Student: The target is lipoprotein NlpC from Gammaproteobacteria: MNVPLSSSPSFTNVYKEWKGTPYKLGGTTQKGIDCSAFVQVGFADVLNMQLPRTTAEQARKGKWVDIKALKKGDLVFFKTGRRLRHVGIYMGNSEFLHASTSQGVMISNLKNPYWQRTYWQARRITP

The starting minibinder is: DKELERYLRRYERLEDMSDREYKRFMFRLRRKFREDPEFMRKFLEIMPDGPAQQMQVFEREHPGEEDEG

Predicted complex (target, then binder):
């Protein structure tokens, strides 16, 4: 059964649609998607906004946001390796929506020690 | 596990390594993962994102290379 229209375009609906989609570097589809492409999907669907394709470009867009001032829809960025960056969409309550490299599209928590340690910055993208 | 902790600490400082140190460490890490699947499982439990992608990038940068030390 569909949950039509009662769940208008929202990041929660993007999560429901994409949950478990595997990670694939360079991927853009539900057969495999990378972190920055998934953020593009979310922003296109929910906010009707076009974001740049790469994490590096996304990390320079919009306004810097302090971690204590995060709001739903802010982009959160992480340093996950040598010159490797990762991005997700903040969902409130310390949670963020992202395509995890190991678990696919999921919600993770900023209070998790790994994500705390790798946290880099946040950006607010406004039209 | 003291060995696991040593590798985890080195991984956390990858950004600070010279290119030579990085290459040497990544070859050692790859060998360790290949030789000890339980070590790999424990490592990835602590660092669930990053290491797999880092290894893929490393392999692309050094195609066909094996332990060059």
């Amino acid at each position: 059964m569909n949950v039509p229209l009662s769940s208008s375009p929202s990041f929660t609906n993007v999560y429901k649609e994409w949950k478990g989609t595997p990670y694939k570097l360079g991927g853009t589809t539900q057969k495999g998607i990378d972190c920055s492409a998934f953020v593009q999907v979310g922003f296109a669907d929910v906010l009707n906004m076009q974001l740049p394709r790469t994490t590096a470009e996304q990390a320079r867009k919009g306004k810097w946001v302090d971690i204590k001032a995060l709001k739903k829809g802010d982009l959160v960025f992480f340093k996950t390796g040598r010159r490797l960056r990762h991005v997700g969409i903040y969902m409130g309550n310390s949670e963020f929506l992202h395509a995890s490299t190991s678990q696919g599209v999921m919600i993770s928590n900023l209070k998790n020690p790994y994500w705390q340690r790798t946290y880099w910055q946040a950006r607010r993208i406004t039209p | 596990d003291k060995e696991l902790e040593r590798y985890l600490r080195r991984y956390e400082r990858l950004e600070d390594m010279s290119d030579r140190e990085y290459k040497r460490f990544m070859f050692r890490l790859r060998r360790k993962f290949r030789e000890d699947p339980e070590f790999m499982r424990k490592f990835l439990e602590i660092m669930p994102d990053g290491p797999a992608q880092q290894m893929q990038v490393f392999e692309r940068e050094h195609p066909g290379e094996e332990d060059e030390g």

Tutor: All the structures and outcomes here are computed predictions, with no experimental check.

Student: What does Glu15→Pro do in the binder's first helix?

Tutor: Predicted binding is reduced. Glu15 forms a salt bridge with target Arg85, and the variant cannot be placed reliably. Proline removes the charge and may also distort the helix.

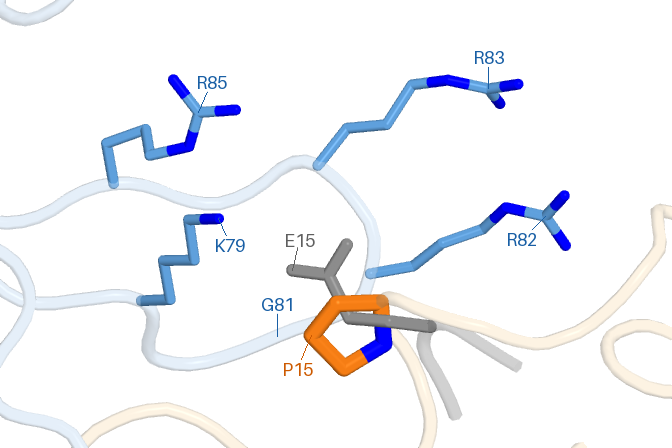
Glu15→Pro near target Arg83 and Arg85, with the old side chain gray, the new one orange and target residues blue. Here and below, any dashes link polar atoms that lie close in one sampled model; a bond that most other predictions lack is treated as absent in the text.

Student: What about Leu14→Ala, Asp49→Ser and Arg60→Tyr together?

Tutor: That scores far below the parent sequence, with no dependable pose. Binder Leu14 lies against target Arg82, while binder Arg60 only grazes target Leu25. Asp49, in a binder loop, hydrogen-bonds to target Ser100, Thr101 and Ser102. Serine might not sustain that network, but no swap is isolated here.

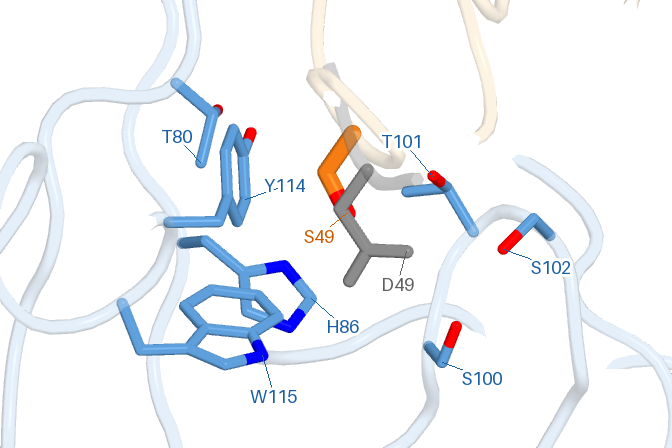
Asp49→Ser overlaid on the parent's pose, near target Ser100, Thr101 and Ser102.

Student: And Leu14→Asp alone?

Tutor: A large predicted loss. Leucine both rests against target Arg82 and hydrogen-bonds to it through its backbone. Aspartate might seem a natural partner for arginine, yet the binder's placement becomes uncertain, and the contacts don't explain why.

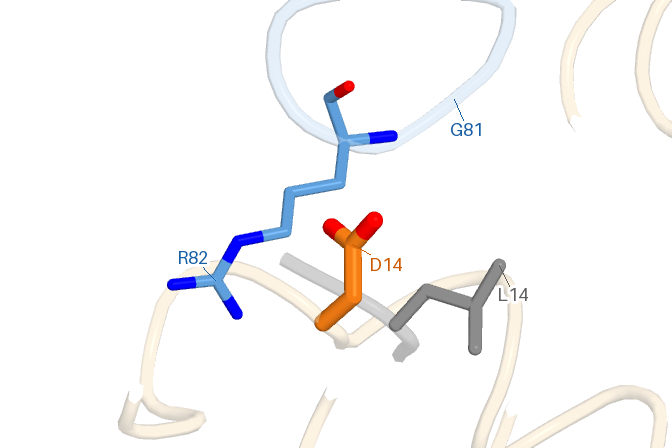
Leu14→Asp beside target Gly81 and Arg82.

Student: How do Tyr11→Thr, Leu14→Phe, Met47→Trp and Pro48→Asn fare?

Tutor: The modelled interaction gets much weaker. In the parent sequence, Tyr11 hydrogen-bonds to the backbone of target Thr80, and loop residues Met47 and Pro48 lean on target Tyr114. Reshaping that loop may hurt, though four swaps and an unreliable pose leave the cause open.

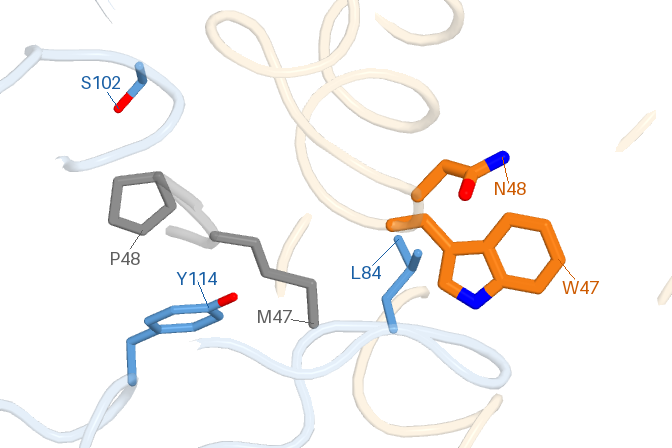
Met47→Trp and Pro48→Asn overlaid on the parent's pose, near target Ser102 and Tyr114.

Student: What happens with Leu14→Met, Glu15→Gln and Gly50→Ile?

Tutor: Predicted binding is greatly reduced, and the new contacts are uncertain. Glutamine cannot keep the salt bridge to target Arg85. Gly50, in the binder's fourth helix, sits close to target Thr101 and Tyr114, where isoleucine may lack room.

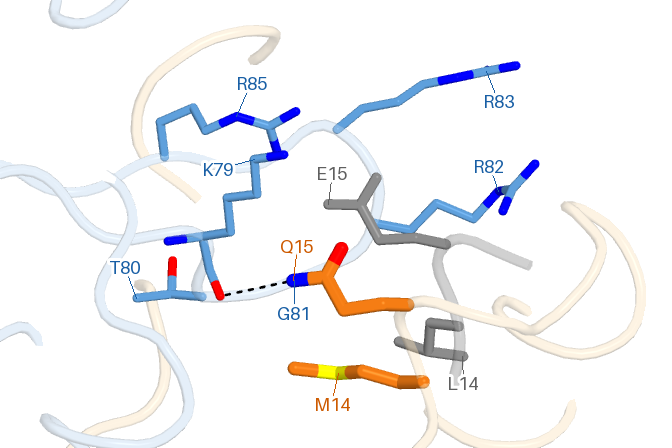
Glu15→Gln and Leu14→Met near target Arg82 and Arg85.

Student: What does Tyr11→Gln do by itself?

Tutor: Predicted binding is essentially unchanged, so the parent sequence stays. The hydrogen bond to target Thr80 disappears and glutamine finds no lasting contact, suggesting that this bond contributes little.

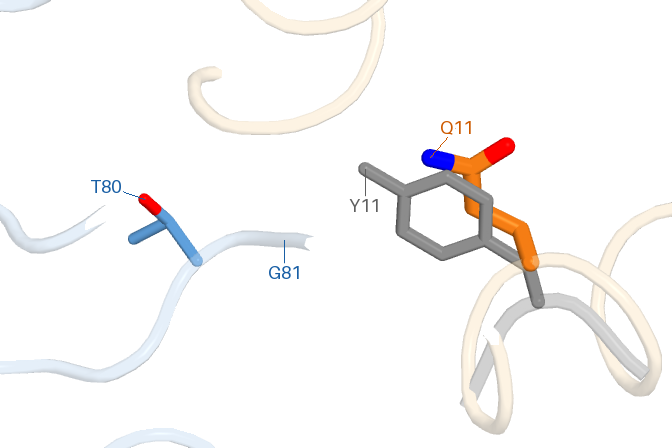
Tyr11→Gln near target Thr80 and Gly81.

Student: And Tyr11→Gln with Asp49→Glu and Gln53→Leu?

Tutor: A predicted gain, and this becomes the parent sequence. Glu49 keeps aspartate's hydrogen bonds to target Ser100, Thr101 and Ser102, and still nestles against target Tyr114 and Trp115. In the fourth helix, Gln53 rests on target Leu84, whereas Leu53 also reaches target Tyr23 and Leu25. Covering that hydrophobic patch plausibly helps, but its effect cannot be separated from that of the longer acid.

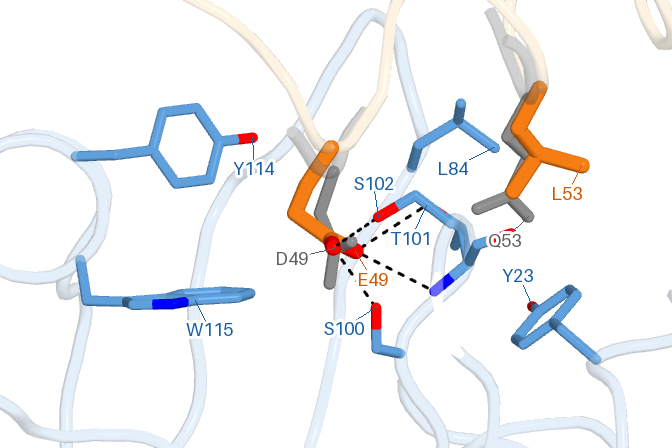
Asp49→Glu and Gln53→Leu near target Tyr23, Leu84, Ser100 and Tyr114.

Student: What about Glu15→Asp, Tyr22→Pro, Ile46→Thr and Glu49→Asp?

Tutor: The variant scores far below its parent and has no trustworthy pose. Binder Tyr22 lies against target Arg82, so proline removes that ring and may disrupt the second helix. Binder Ile46 only brushes the target, and both acids get shorter. The blame cannot be assigned to any one swap.

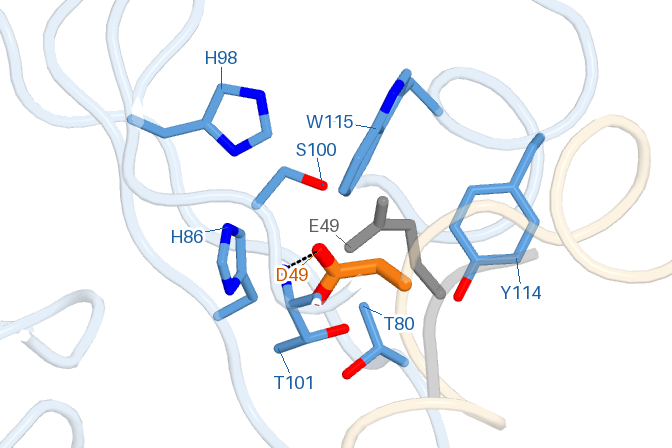
Glu49→Asp near target Ser100, Thr101, Tyr114 and Trp115.

Student: How about Asp1→Ser, Leu14→Ile, Ile46→Met and Gln54→Glu?

Tutor: The modelled interaction gets weaker, and its geometry is unclear. Binder Asp1 has no lasting contact, but Gln54 fits against target Gly81, Arg82 and Leu84 and hydrogen-bonds to the Arg82 backbone. Glutamate lacks the amide's hydrogen-bond donor, which is one possible cause.

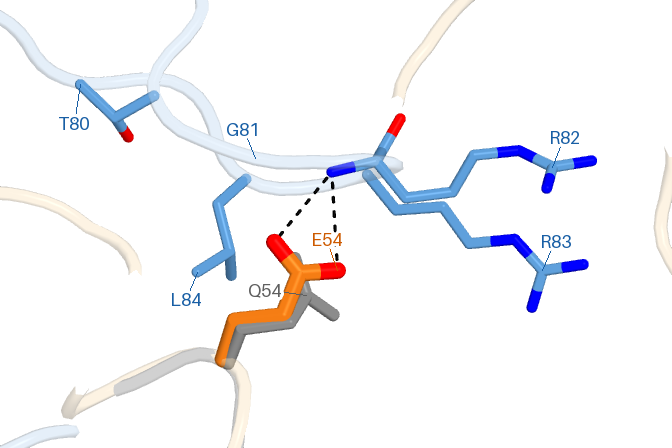
Gln54→Glu near target Gly81, Arg82 and Leu84.

Student: What does Glu49→Lys do?

Tutor: It brings a large predicted loss, with no settled placement. Glutamate can accept hydrogen bonds from the target's Ser100 to Ser102 loop, including the Thr101 backbone. Lysine's positive tip is a donor, so it probably cannot substitute.

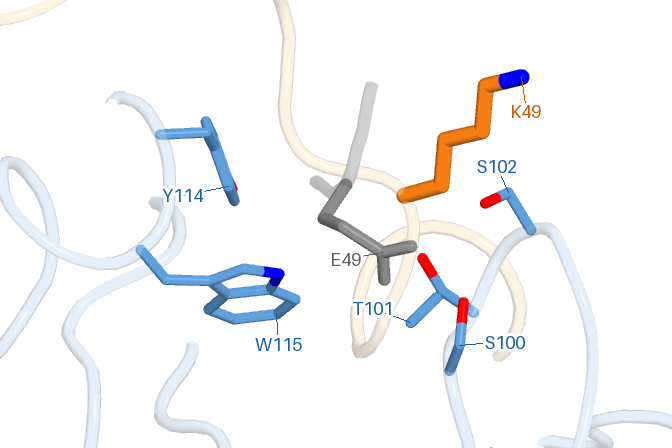
Glu49→Lys overlaid on the parent's pose, near target Ser100, Thr101 and Ser102.

Student: And Glu49→Ala?

Tutor: That also scores far below the parent sequence, again without a reliable pose. Alanine removes the carboxylate and most of the surface facing target Tyr114 and Trp115. Losing glutamate therefore seems costly even when no positive charge is added.

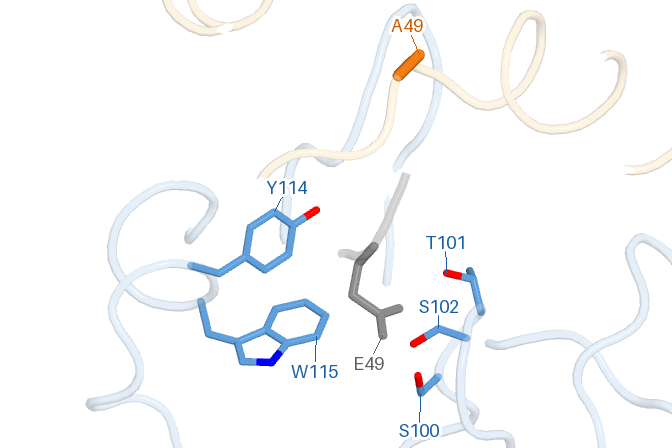
Glu49→Ala overlaid on the parent's pose, near target Ser100, Tyr114 and Trp115.

Student: What comes of Glu12→Asp, Leu14→Gln and Glu15→Leu?

Tutor: Predicted binding is sharply reduced. The binder's first helix pairs Glu12 with target Arg117 and Glu15 with target Arg85. Shortening one acid and removing the other may undo both salt bridges, although the new pose is too uncertain to tell.

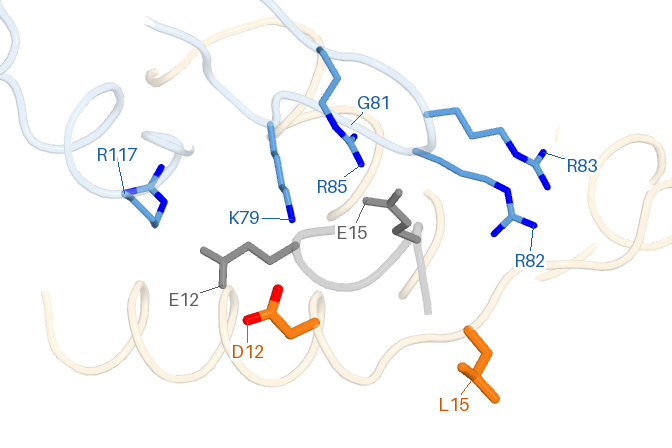
Glu12→Asp and Glu15→Leu overlaid on the parent's pose, near target Arg85 and Arg117.

Student: And Leu14→Thr, Asp19→Val, Leu53→Ala and Val57→Ile?

Tutor: A predicted loss. Thr14 keeps the backbone hydrogen bond to target Arg82 but not the packing, and Val19 gives up a salt bridge to that arginine. Ala53 meets target Thr101 instead of the hydrophobic patch, which Ile57, like valine, only skims. Binder Glu49 gains contacts with target Thr80 and His86, apparently not enough to compensate.

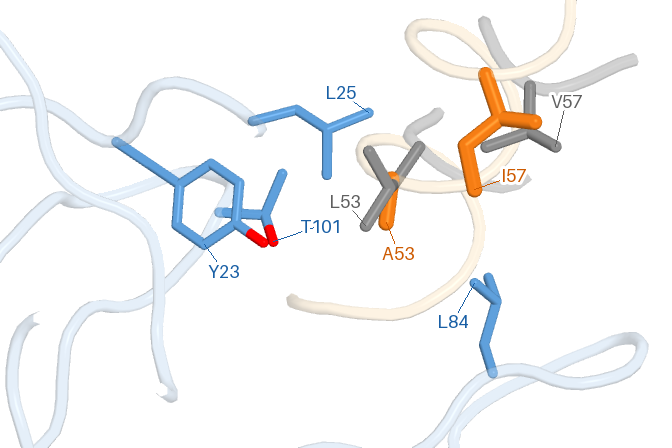
Leu53→Ala and Val57→Ile near target Tyr23, Leu25, Leu84 and Thr101.

Student: What about Glu15→Lys, Glu49→Met and Leu53→Phe?

Tutor: The modelled interaction gets far weaker, with no clear pose. Lysine could repel target Arg85, and methionine cannot reproduce glutamate's hydrogen bonds. Alongside those swaps, phenylalanine's own effect is unknown.

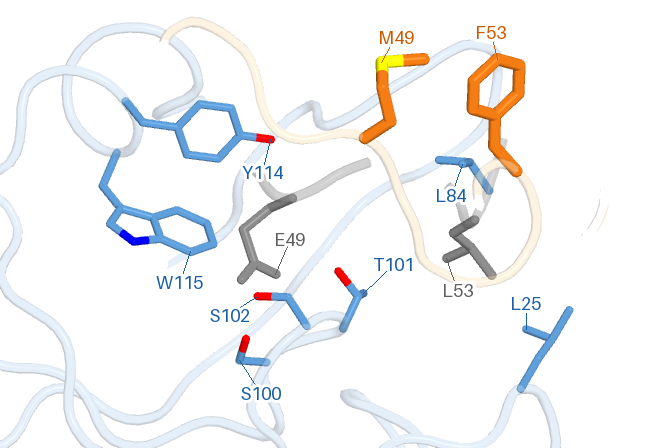
Glu49→Met and Leu53→Phe overlaid on the parent's pose, near target Leu25, Leu84 and Ser100.

Student: How do Leu14→Gly, Glu15→Asp, Met47→Ala and Ala52→Leu fare?

Tutor: This variant scores above the parent sequence and replaces it. Asp15 keeps the salt bridge to target Arg85 and adds a hydrogen bond to the backbone of target Arg83. Gly14 loses the packing against target Arg82 but retains the backbone bond, so leucine is not essential in this setting. Ala47 only grazes target Tyr114, and position 52 has no lasting contact either way. The new bond may help, but no swap earns sole credit.

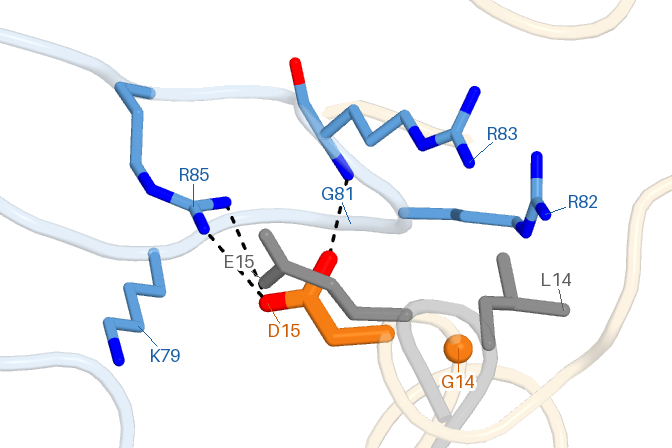
Glu15→Asp and Leu14→Gly near target Arg82, Arg83 and Arg85.

Student: What does Leu8→Met do?

Tutor: Predicted binding is improved, and the swap is kept. Leu8, in the first helix, has no lasting target contact, whereas methionine lies against target Arg117, probably because its flexible chain reaches farther. The binder's loop contacts also shift, with Ala47 settling against target Tyr114.

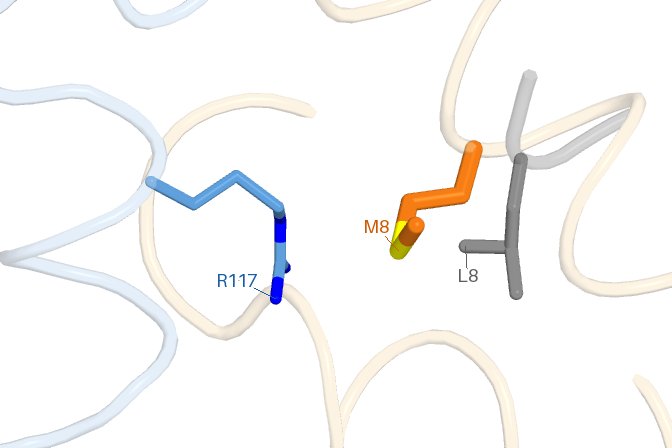
Leu8→Met beside target Arg117.

Student: Which design comes out best overall?

Tutor: That last variant, which scores far above the start and has a confidently predicted interface. It carries Leu8→Met, Tyr11→Gln, Leu14→Gly, Glu15→Asp, Met47→Ala, Asp49→Glu, Ala52→Leu and Gln53→Leu.

Its sequence is: DKELERYMRRQERGDDMSDREYKRFMFRLRRKFREDPEFMRKFLEIAPEGPLLQMQVFEREHPGEEDEG

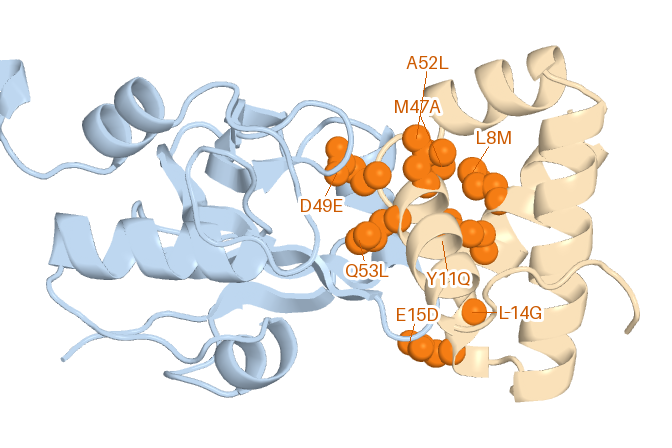
The final complex, with the target pale blue, the binder pale orange and side chains that differ from the start as orange spheres.

Student: So what does this target want from a binder?

Tutor: The predictions favor an acid at binder position 49, glutamate in the best design, hydrogen-bonding to target Ser100 and Thr101 beside Tyr114 and Trp115. They also favor acids at binder positions 12, 15 and 19, facing target Arg117, Arg85 and Arg82 respectively. Leucine suits position 53, over target Tyr23, Leu25 and Leu84, and methionine suits position 8, against target Arg117. Binder Tyr22, Gln54 and the backbone at 14 engage target Arg82.

The clearest things to avoid are lysine or alanine at 49, proline at 15 and aspartate at 14, each a predicted loss by itself. Removing the acid at 19 or shrinking Leu53 also looks unfavorable, though that evidence comes only from combined swaps.